The target is a BTB domain-containing protein from Aspergillus.

Target sequence: MLDYLYRGDYDEHELATEAQRYQDQGPALPKYANAMMHVTANKYAIRGLKDLTEKRLVSNLIHEWNDTNFIQLIQYVYGPRTPANSTLQTIVAQFAARHVSTLREFQSFHEVLKRFPDFMYVFSSEMMERVIQLEKEAL

Starting nanobody, numbered sequentially along its chain: QVQLVESGGGLVQPRGSLRLSCAASGFTISYAIVSWYRQAPGKEREMVSTILPGDIYKNYSDSVKGRFTISRDNAKNTVYLHMNSLKPEDTAVYYCNADTPRGNPWGQGTQVTVSS

In silico complex, binder last:
């Protein structure tokens, strides 16, 4: 966050590395760092930082998809540090619906569905919308 | 087979406006992630704007924010890029791309030329 306040930017990889040391987890991932910065920006009402993190997260999800990393992201985004009904939660649920065919193969995804009822609700709503659209195409 | 066709490019004076169209066939545009890219001569292709299904999220590159608007018309199965306050640096071939369950088609591109 300090880098953004001084230069209007931040380094995803440096922030992810710093977050890893803080949380004692595996290799740092840019999309996890972007989600953490989005929560911080929203908490402190830093509009420019919030917009930057959303853009970078969406780009990572489109271009650098990884199922197991994404499942970890769901747990953070729907965890206690993320405000309910945030744009980030809706984006994550929509990408989960788009990748359900591979995500469903992971036991950890099924555990997330059981443990995070707010995620399950938004994810189900997105899945229903996709089914409706696919049915219209078949007609 | 899924296809995208861009149209609406042309020659325009600085500060002018254009509307590019990205018409989809073989799939429903409303649940696709659709992005506009552009490539100027001798440069790498760059993202211009992205729209998520249900219009829940739209973004723009810094170079076009405030001047360009992305929109979706589900009845016409088309995504638009409304370009205002055009500059010579906006001169490029503009491409649309969709991310769908049935594939990730690209259009063939439409030329936008802003005279200097």

Every structure and outcome here reflects how a prediction model sees the interface, and none comes from an experiment.

## Trial 1: CDR1 and CDR2

We begin with Tyr31Phe and Gly54Arg in the nanobody, and the result is a better predicted binder than the start. Tyr31 lies against the target's Gln133, while phenylalanine also reaches Glu129 and Arg130. Gly54 has no steady partner, but arginine forms a salt bridge with the target's Glu126 and leans on Glu129, bringing positive charge to an acidic patch. Either mutation could contribute. Both carry forward into the reference, our running best design.

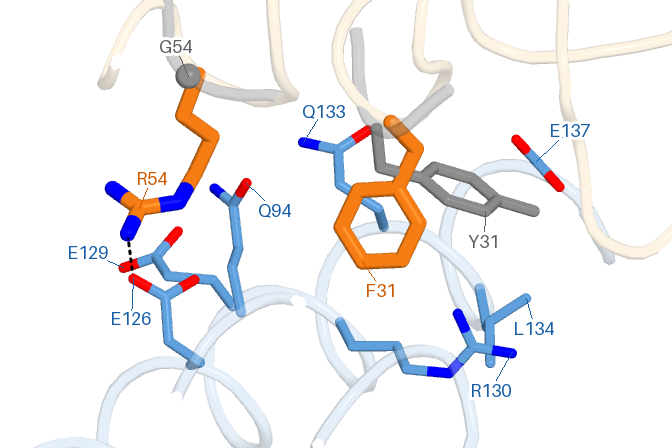
Tyr31Phe and Gly54Arg, with old side chains in gray, new ones in orange, and target residues including Glu126, Glu129 and Gln133 in blue. These views use one predicted model apiece and draw its polar contacts as dashes; the text counts only contacts that most of the models share.

## Trial 2: Leu52 and Arg54

Leu52Val with Arg54Asn is predicted to be severely damaging. In the reference, Leu52 sits among the target's hydrophobic Val58, Ile91 and Phe95. Valine has less reach, and neutral asparagine cannot keep the salt bridge to Glu126. These are plausible losses, but the model cannot place this variant reliably, so we have no new contacts to inspect.

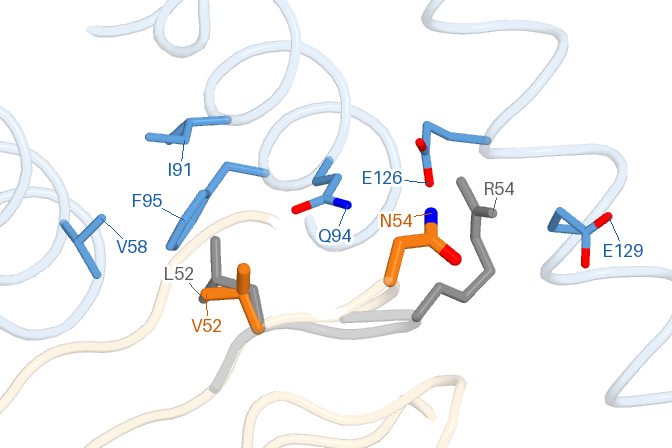
Leu52Val and Arg54Asn, with the target's Val58, Ile91, Phe95 and Glu126.

## Trial 3: Neighbors in CDR2

Next come Leu52Gly and Pro53Leu, which score far below the reference. Pro53 rests on the target's Gln94 and hydrogen bonds to it through the backbone. No dependable complex emerges for the variant. Glycine removes the hydrophobic side chain at 52, and adding it while giving up a rigid proline may also loosen the loop.

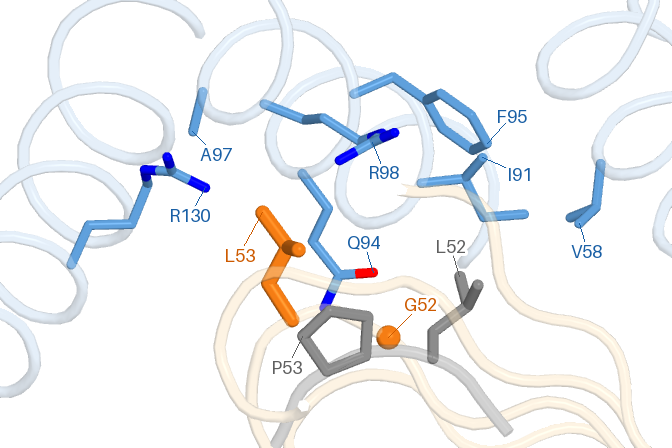
Leu52Gly and Pro53Leu, shown with target residues Ile91, Gln94 and Phe95.

## Trial 4: Leu52 and Asp99

Combining Leu52Val with Asp99Asn gives a much poorer predicted binder. Valine loses leucine's contacts with the target's Val58, Ile91 and Phe95, and only grazes Gln94. Asn99 still hydrogen bonds to the target's Arg98, but aspartate's salt bridge is gone. The design seems to give up both packing and charge pairing, and a new hydrogen bond from binder Tyr37 to target His63 does not rescue it.

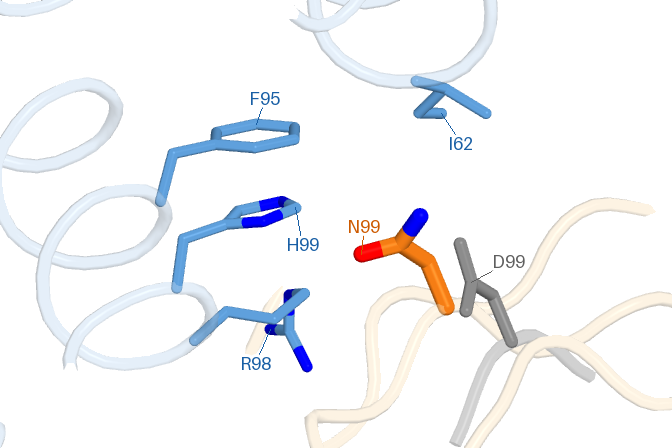
Asp99Asn, with the target's Ile62, Phe95, Arg98 and His99.

## Trial 5: Arg54 and Pro101

With Arg54Gly and Pro101Ile, the nanobody is predicted to bind far more weakly. Proline only brushes the target's Arg130, whereas isoleucine settles against both Arg130 and Leu134. Glycine, however, gives up the contacts with Glu126 and Glu129. Since position 101 gains packing, the missing arginine is the likelier cause.

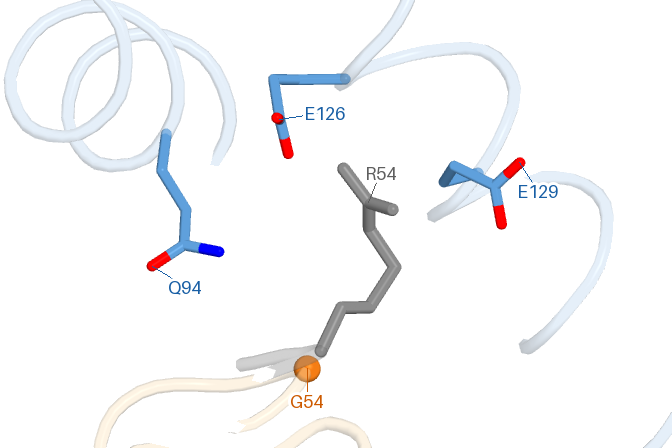
Arg54Gly, alongside target residues Gln94, Glu126 and Glu129.

## Trial 6: A pair of asparagines

Phe31Asn and Arg54Asn together score well below the reference. The original side chains both touch the target helix that carries Glu126, Glu129, Arg130 and Gln133. Small, neutral amides offer neither a broad ring nor a positive charge, which may undo the hold on that helix. The variant's placement is too uncertain to confirm this.

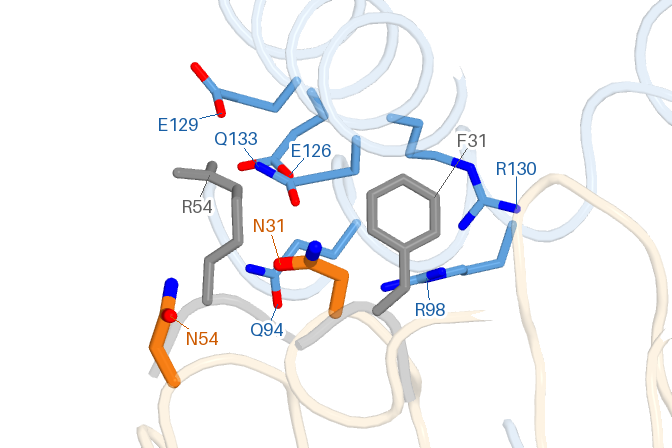
Phe31Asn and Arg54Asn, with the target's Glu126, Glu129, Arg130 and Gln133.

## Trial 7: Arg54 and Ile56

Now we pair Arg54Gly with Ile56Ser and get a far poorer predicted binder, with no trustworthy bound structure. In the reference, Ile56 covers the target's Thr90 and Gln94, and serine would supply less surface there. Glycine also removes the charge that meets Glu126. This trial cannot separate the two effects.

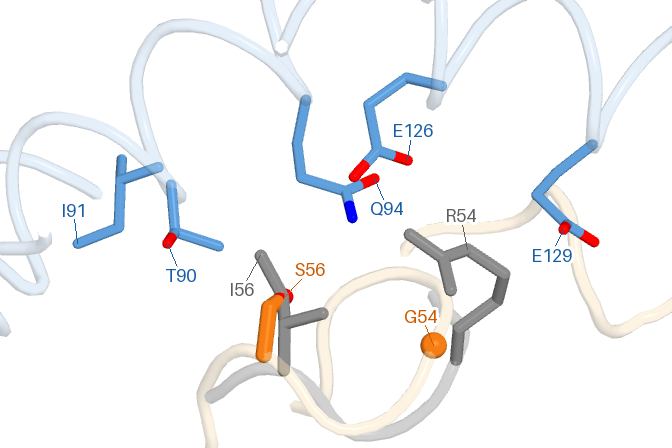
Arg54Gly and Ile56Ser, shown with Thr90, Gln94 and Glu126 of the target.

## Trial 8: Leu52 and Asn59

The model predicts that Leu52Gly plus Asn59Arg is highly damaging. The binder's Asn59 lies against the target's Lys55, so arginine could bring like charges together. Glycine, meanwhile, leaves nothing to fill leucine's hydrophobic site. Both explanations are inferences, because the model finds no convincing way to seat the variant.

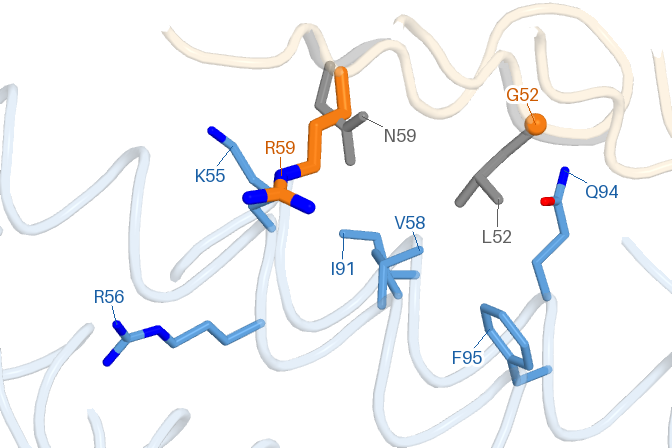
Leu52Gly and Asn59Arg laid onto the reference's pose, with the target's Lys55, Val58, Ile91 and Phe95.

## Trial 9: Arg54 and Tyr57

A variant carrying Arg54His and Tyr57Asp is predicted to bind much more weakly. Tyr57 spreads across the target's Glu54, Val58 and Ile91 and hydrogen bonds to the backbone of Lys55. Aspartate would remove that ring and put a negative charge near the glutamate. Histidine, shorter and mostly neutral, is probably a poor substitute for arginine opposite Glu126. The new contacts cannot be read with confidence.

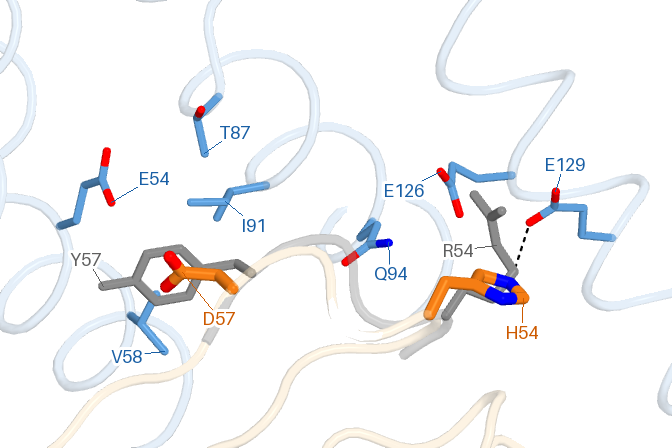
Arg54His and Tyr57Asp, with target residues Glu54, Val58, Ile91 and Glu126.

## Trial 10: Within CDR3

Asp99Met and Pro101Ile are predicted to be advantageous, and both enter the reference. Methionine trades the salt bridge and backbone hydrogen bond with the target's Arg98 for packing against Ile62, Arg98 and His99. Ile101 makes fuller contact with the target's Arg130 than proline does. In the binder's framework, Tyr37 and Met47 engage target His63, while Leu52 in CDR2 shifts from Phe95 to Gln94.

Recall that asparagine at 99 also gives up the salt bridge. Methionine may compensate better because its long, nonpolar side chain reaches more of the target, although the accompanying mutations differ.

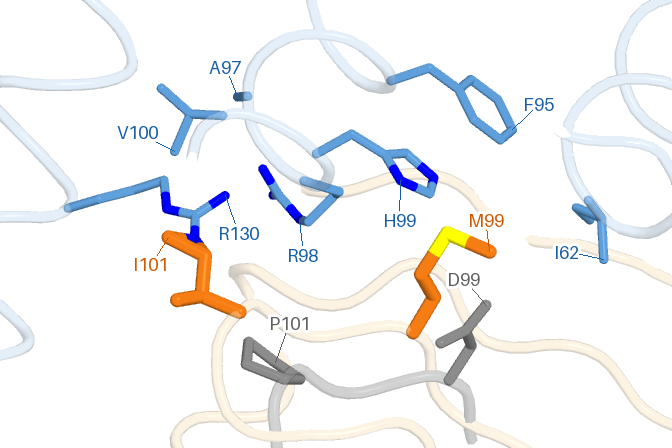
Asp99Met and Pro101Ile, with the target's Ile62, Arg98, His99 and Arg130.

## Trial 11: Within CDR1

Against this new reference, Ala32Leu with Ser35Arg makes a much poorer predicted binder. Position 32 has no steady target contact in either form. Arg35 presses on the target's Ile62, which serine hardly reaches, but Tyr37 and Met47 lose their contacts with His63, and binder Thr28 loses its backbone hydrogen bond to Glu137. The added bulk may shift how the nanobody sits. Other contacts are gained, though, so the explanation is incomplete.

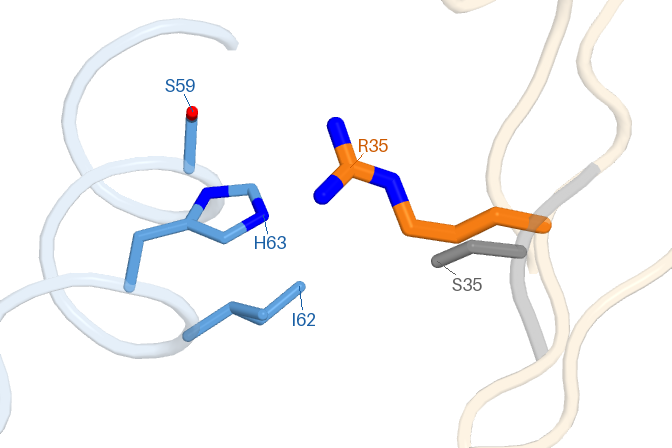
Ser35Arg, alongside the target's Ser59, Ile62 and His63.

## Trial 12: Ile56 and Arg102

Ile56Leu and Arg102His are predicted to be tolerated, scoring about level with the reference, which stays as it is. Leucine keeps isoleucine's contacts with the target's Thr90 and Gln94, as we might expect of a similar side chain. Histidine loses arginine's salt bridge to the target's Glu137 and scarcely touches it, suggesting that this charge pair is dispensable here.

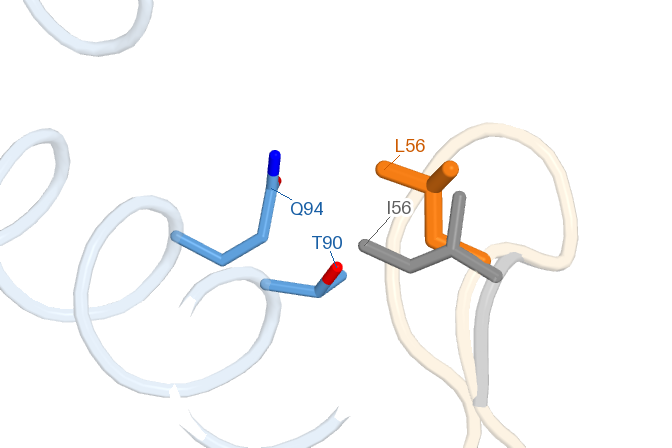
Ile56Leu, with target residues Thr90 and Gln94.

## Trial 13: Phe31 and Tyr57

Phe31Trp with Tyr57Arg leaves predicted binding about unchanged, and neither is kept. The larger tryptophan gives up the target's Gln133, but extends to Ala97 and Arg98 and hydrogen bonds to the Glu126 backbone. Arg57 exchanges tyrosine's packing on the target's Val58, Thr87 and Ile91 for salt bridges with Asp51 and Glu54. Charge pairing may make up for the missing ring, or one mutation may offset the other.

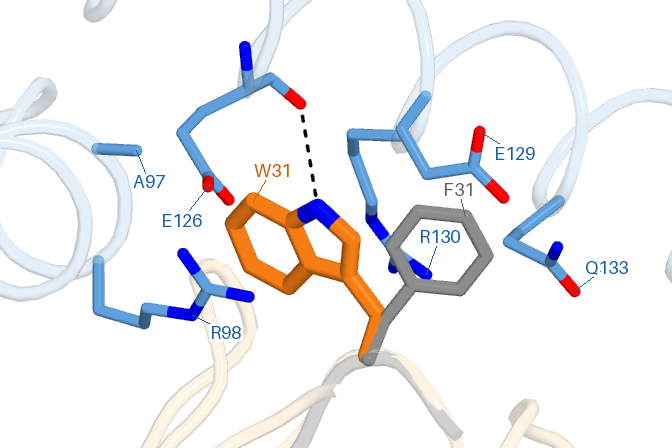
Phe31Trp, with the target's Ala97, Arg98, Glu126, Glu129 and Arg130.

## Trial 14: Leu52 and Thr100

Leu52Thr and Thr100Asp score on a par with the reference, so we do not carry them forward. Thr52 replaces leucine's packing on the target's Ile91 and Gln94 with a hydrogen bond to Gln94. Position 100 goes from skimming the target's Arg98 to a salt bridge with Arg130. Leucine at 52 is therefore replaceable in this setting, perhaps because threonine has a hydroxyl that valine and glycine lack, or because Asp100 compensates.

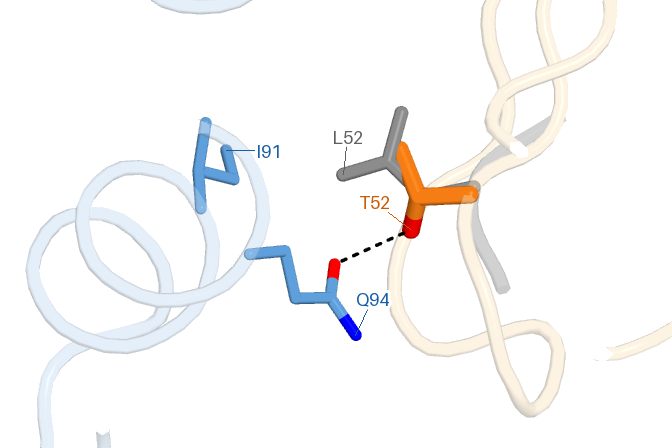
Leu52Thr, shown with Ile91 and Gln94 of the target.

## Trial 15: Ser35 and Tyr57

Introducing Ser35Asn and Tyr57Asn is predicted to weaken binding sharply. Position 35 makes only glancing contact with the target's Ile62, before and after. Asn57 hydrogen bonds to the target's Glu54, but loses the ring's packing across Glu54, Val58, Thr87 and Ile91, along with the bond to the Lys55 backbone. That loss looks like the main cost.

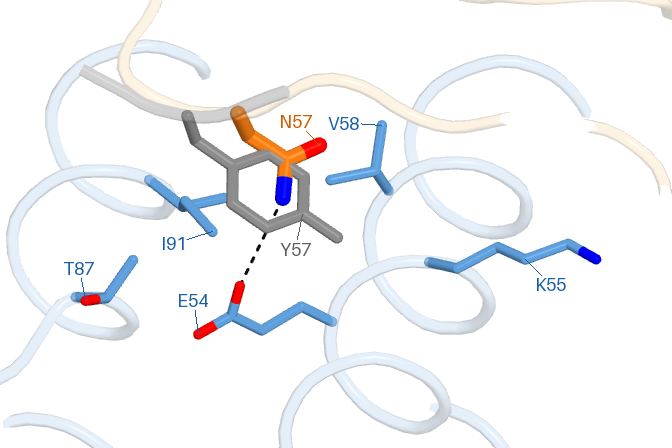
Tyr57Asn, with the target's Glu54, Lys55, Val58, Thr87 and Ile91.

## Trial 16: Pro53 and Tyr57

Pro53Trp combined with Tyr57Asn scores far below the reference. The model settles on no reliable arrangement, so we reason from the old contacts. Tyrosine's broad footprint is again removed, and a bulky tryptophan may not fit where proline meets the target's Gln94.

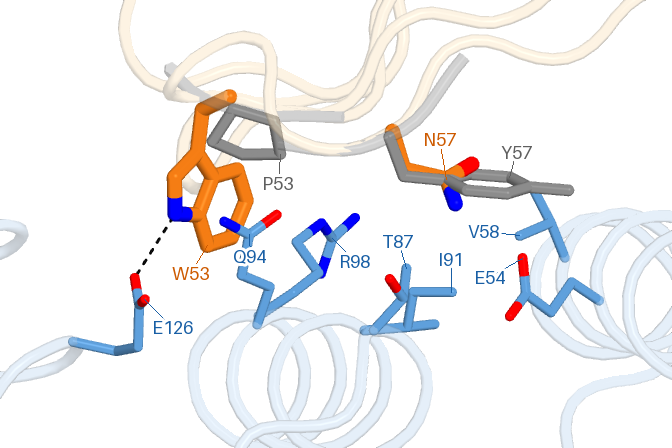
Pro53Trp and Tyr57Asn, with target residues Glu54, Val58, Ile91 and Gln94.

## Trial 17: Phe31 and Ile56

With Phe31Tyr and Ile56Ser, the nanobody is predicted to bind more tightly, and it becomes the reference. Tyrosine keeps the ring contacts with the target's Glu129, Arg130 and Gln133, and adds a hydrogen bond to Glu129 and a backbone hydrogen bond to Arg130. Ser56 retains little of isoleucine's contact with Thr90 and Gln94, so tyrosine is the more plausible source of the gain.

Notice that Tyr31 is the starting residue, and that Ser56 also appears in trial 7. Both observations point to position 54 as the likely driver in trials 1 and 7.

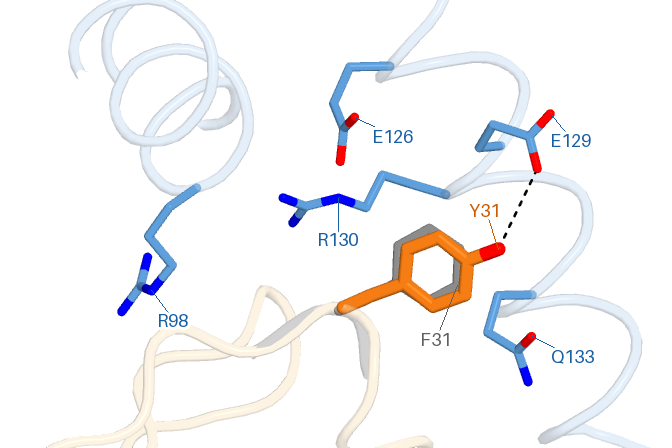
Phe31Tyr, with the target's Glu129, Arg130 and Gln133.

## What this target wants

The design from trial 17 is the best overall. It is a far better predicted binder than the start, with a confidently modeled interface, and it differs by Gly54Arg, Ile56Ser, Asp99Met and Pro101Ile.

Final sequence: QVQLVESGGGLVQPRGSLRLSCAASGFTISYAIVSWYRQAPGKEREMVSTILPRDSYKNYSDSVKGRFTISRDNAKNTVYLHMNSLKPEDTAVYYCNAMTIRGNPWGQGTQVTVSS

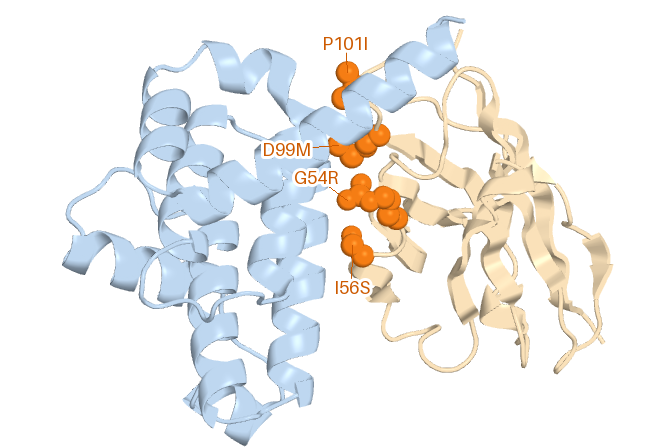
The whole final complex, with the target in pale blue, the binder in pale orange, and side chains that differ from the start as orange spheres.

On this helical surface, the predictions favor a CDR2 that combines charge with packing. They prefer arginine at binder position 54, facing the target's Glu126, and every variant that replaces it scores far lower. Tyr57 covers the target's Val58 and Ile91, while Leu52 and Pro53 sit around Ile91 and Gln94. Arginine at 57 and threonine at 52 are tolerated in the pairs tried, and position 56 needs little bulk.

In CDR1, the predictions favor an aromatic residue at 31, with tyrosine able to hydrogen bond to the target's Glu129. In CDR3, they favor nonpolar Met99 and Ile101 together, lying against the target's Arg98 and Arg130. The framework takes part too, with Tyr37 and Met47 meeting target His63.

The models argue against glycine or valine at 52, replacing Pro53 with a bulky residue, asparagine at 31, asparagine or aspartate at 57, and enlarging 32 and 35 together. Because every trial changes two residues, each of these preferences remains an inference from paired mutations.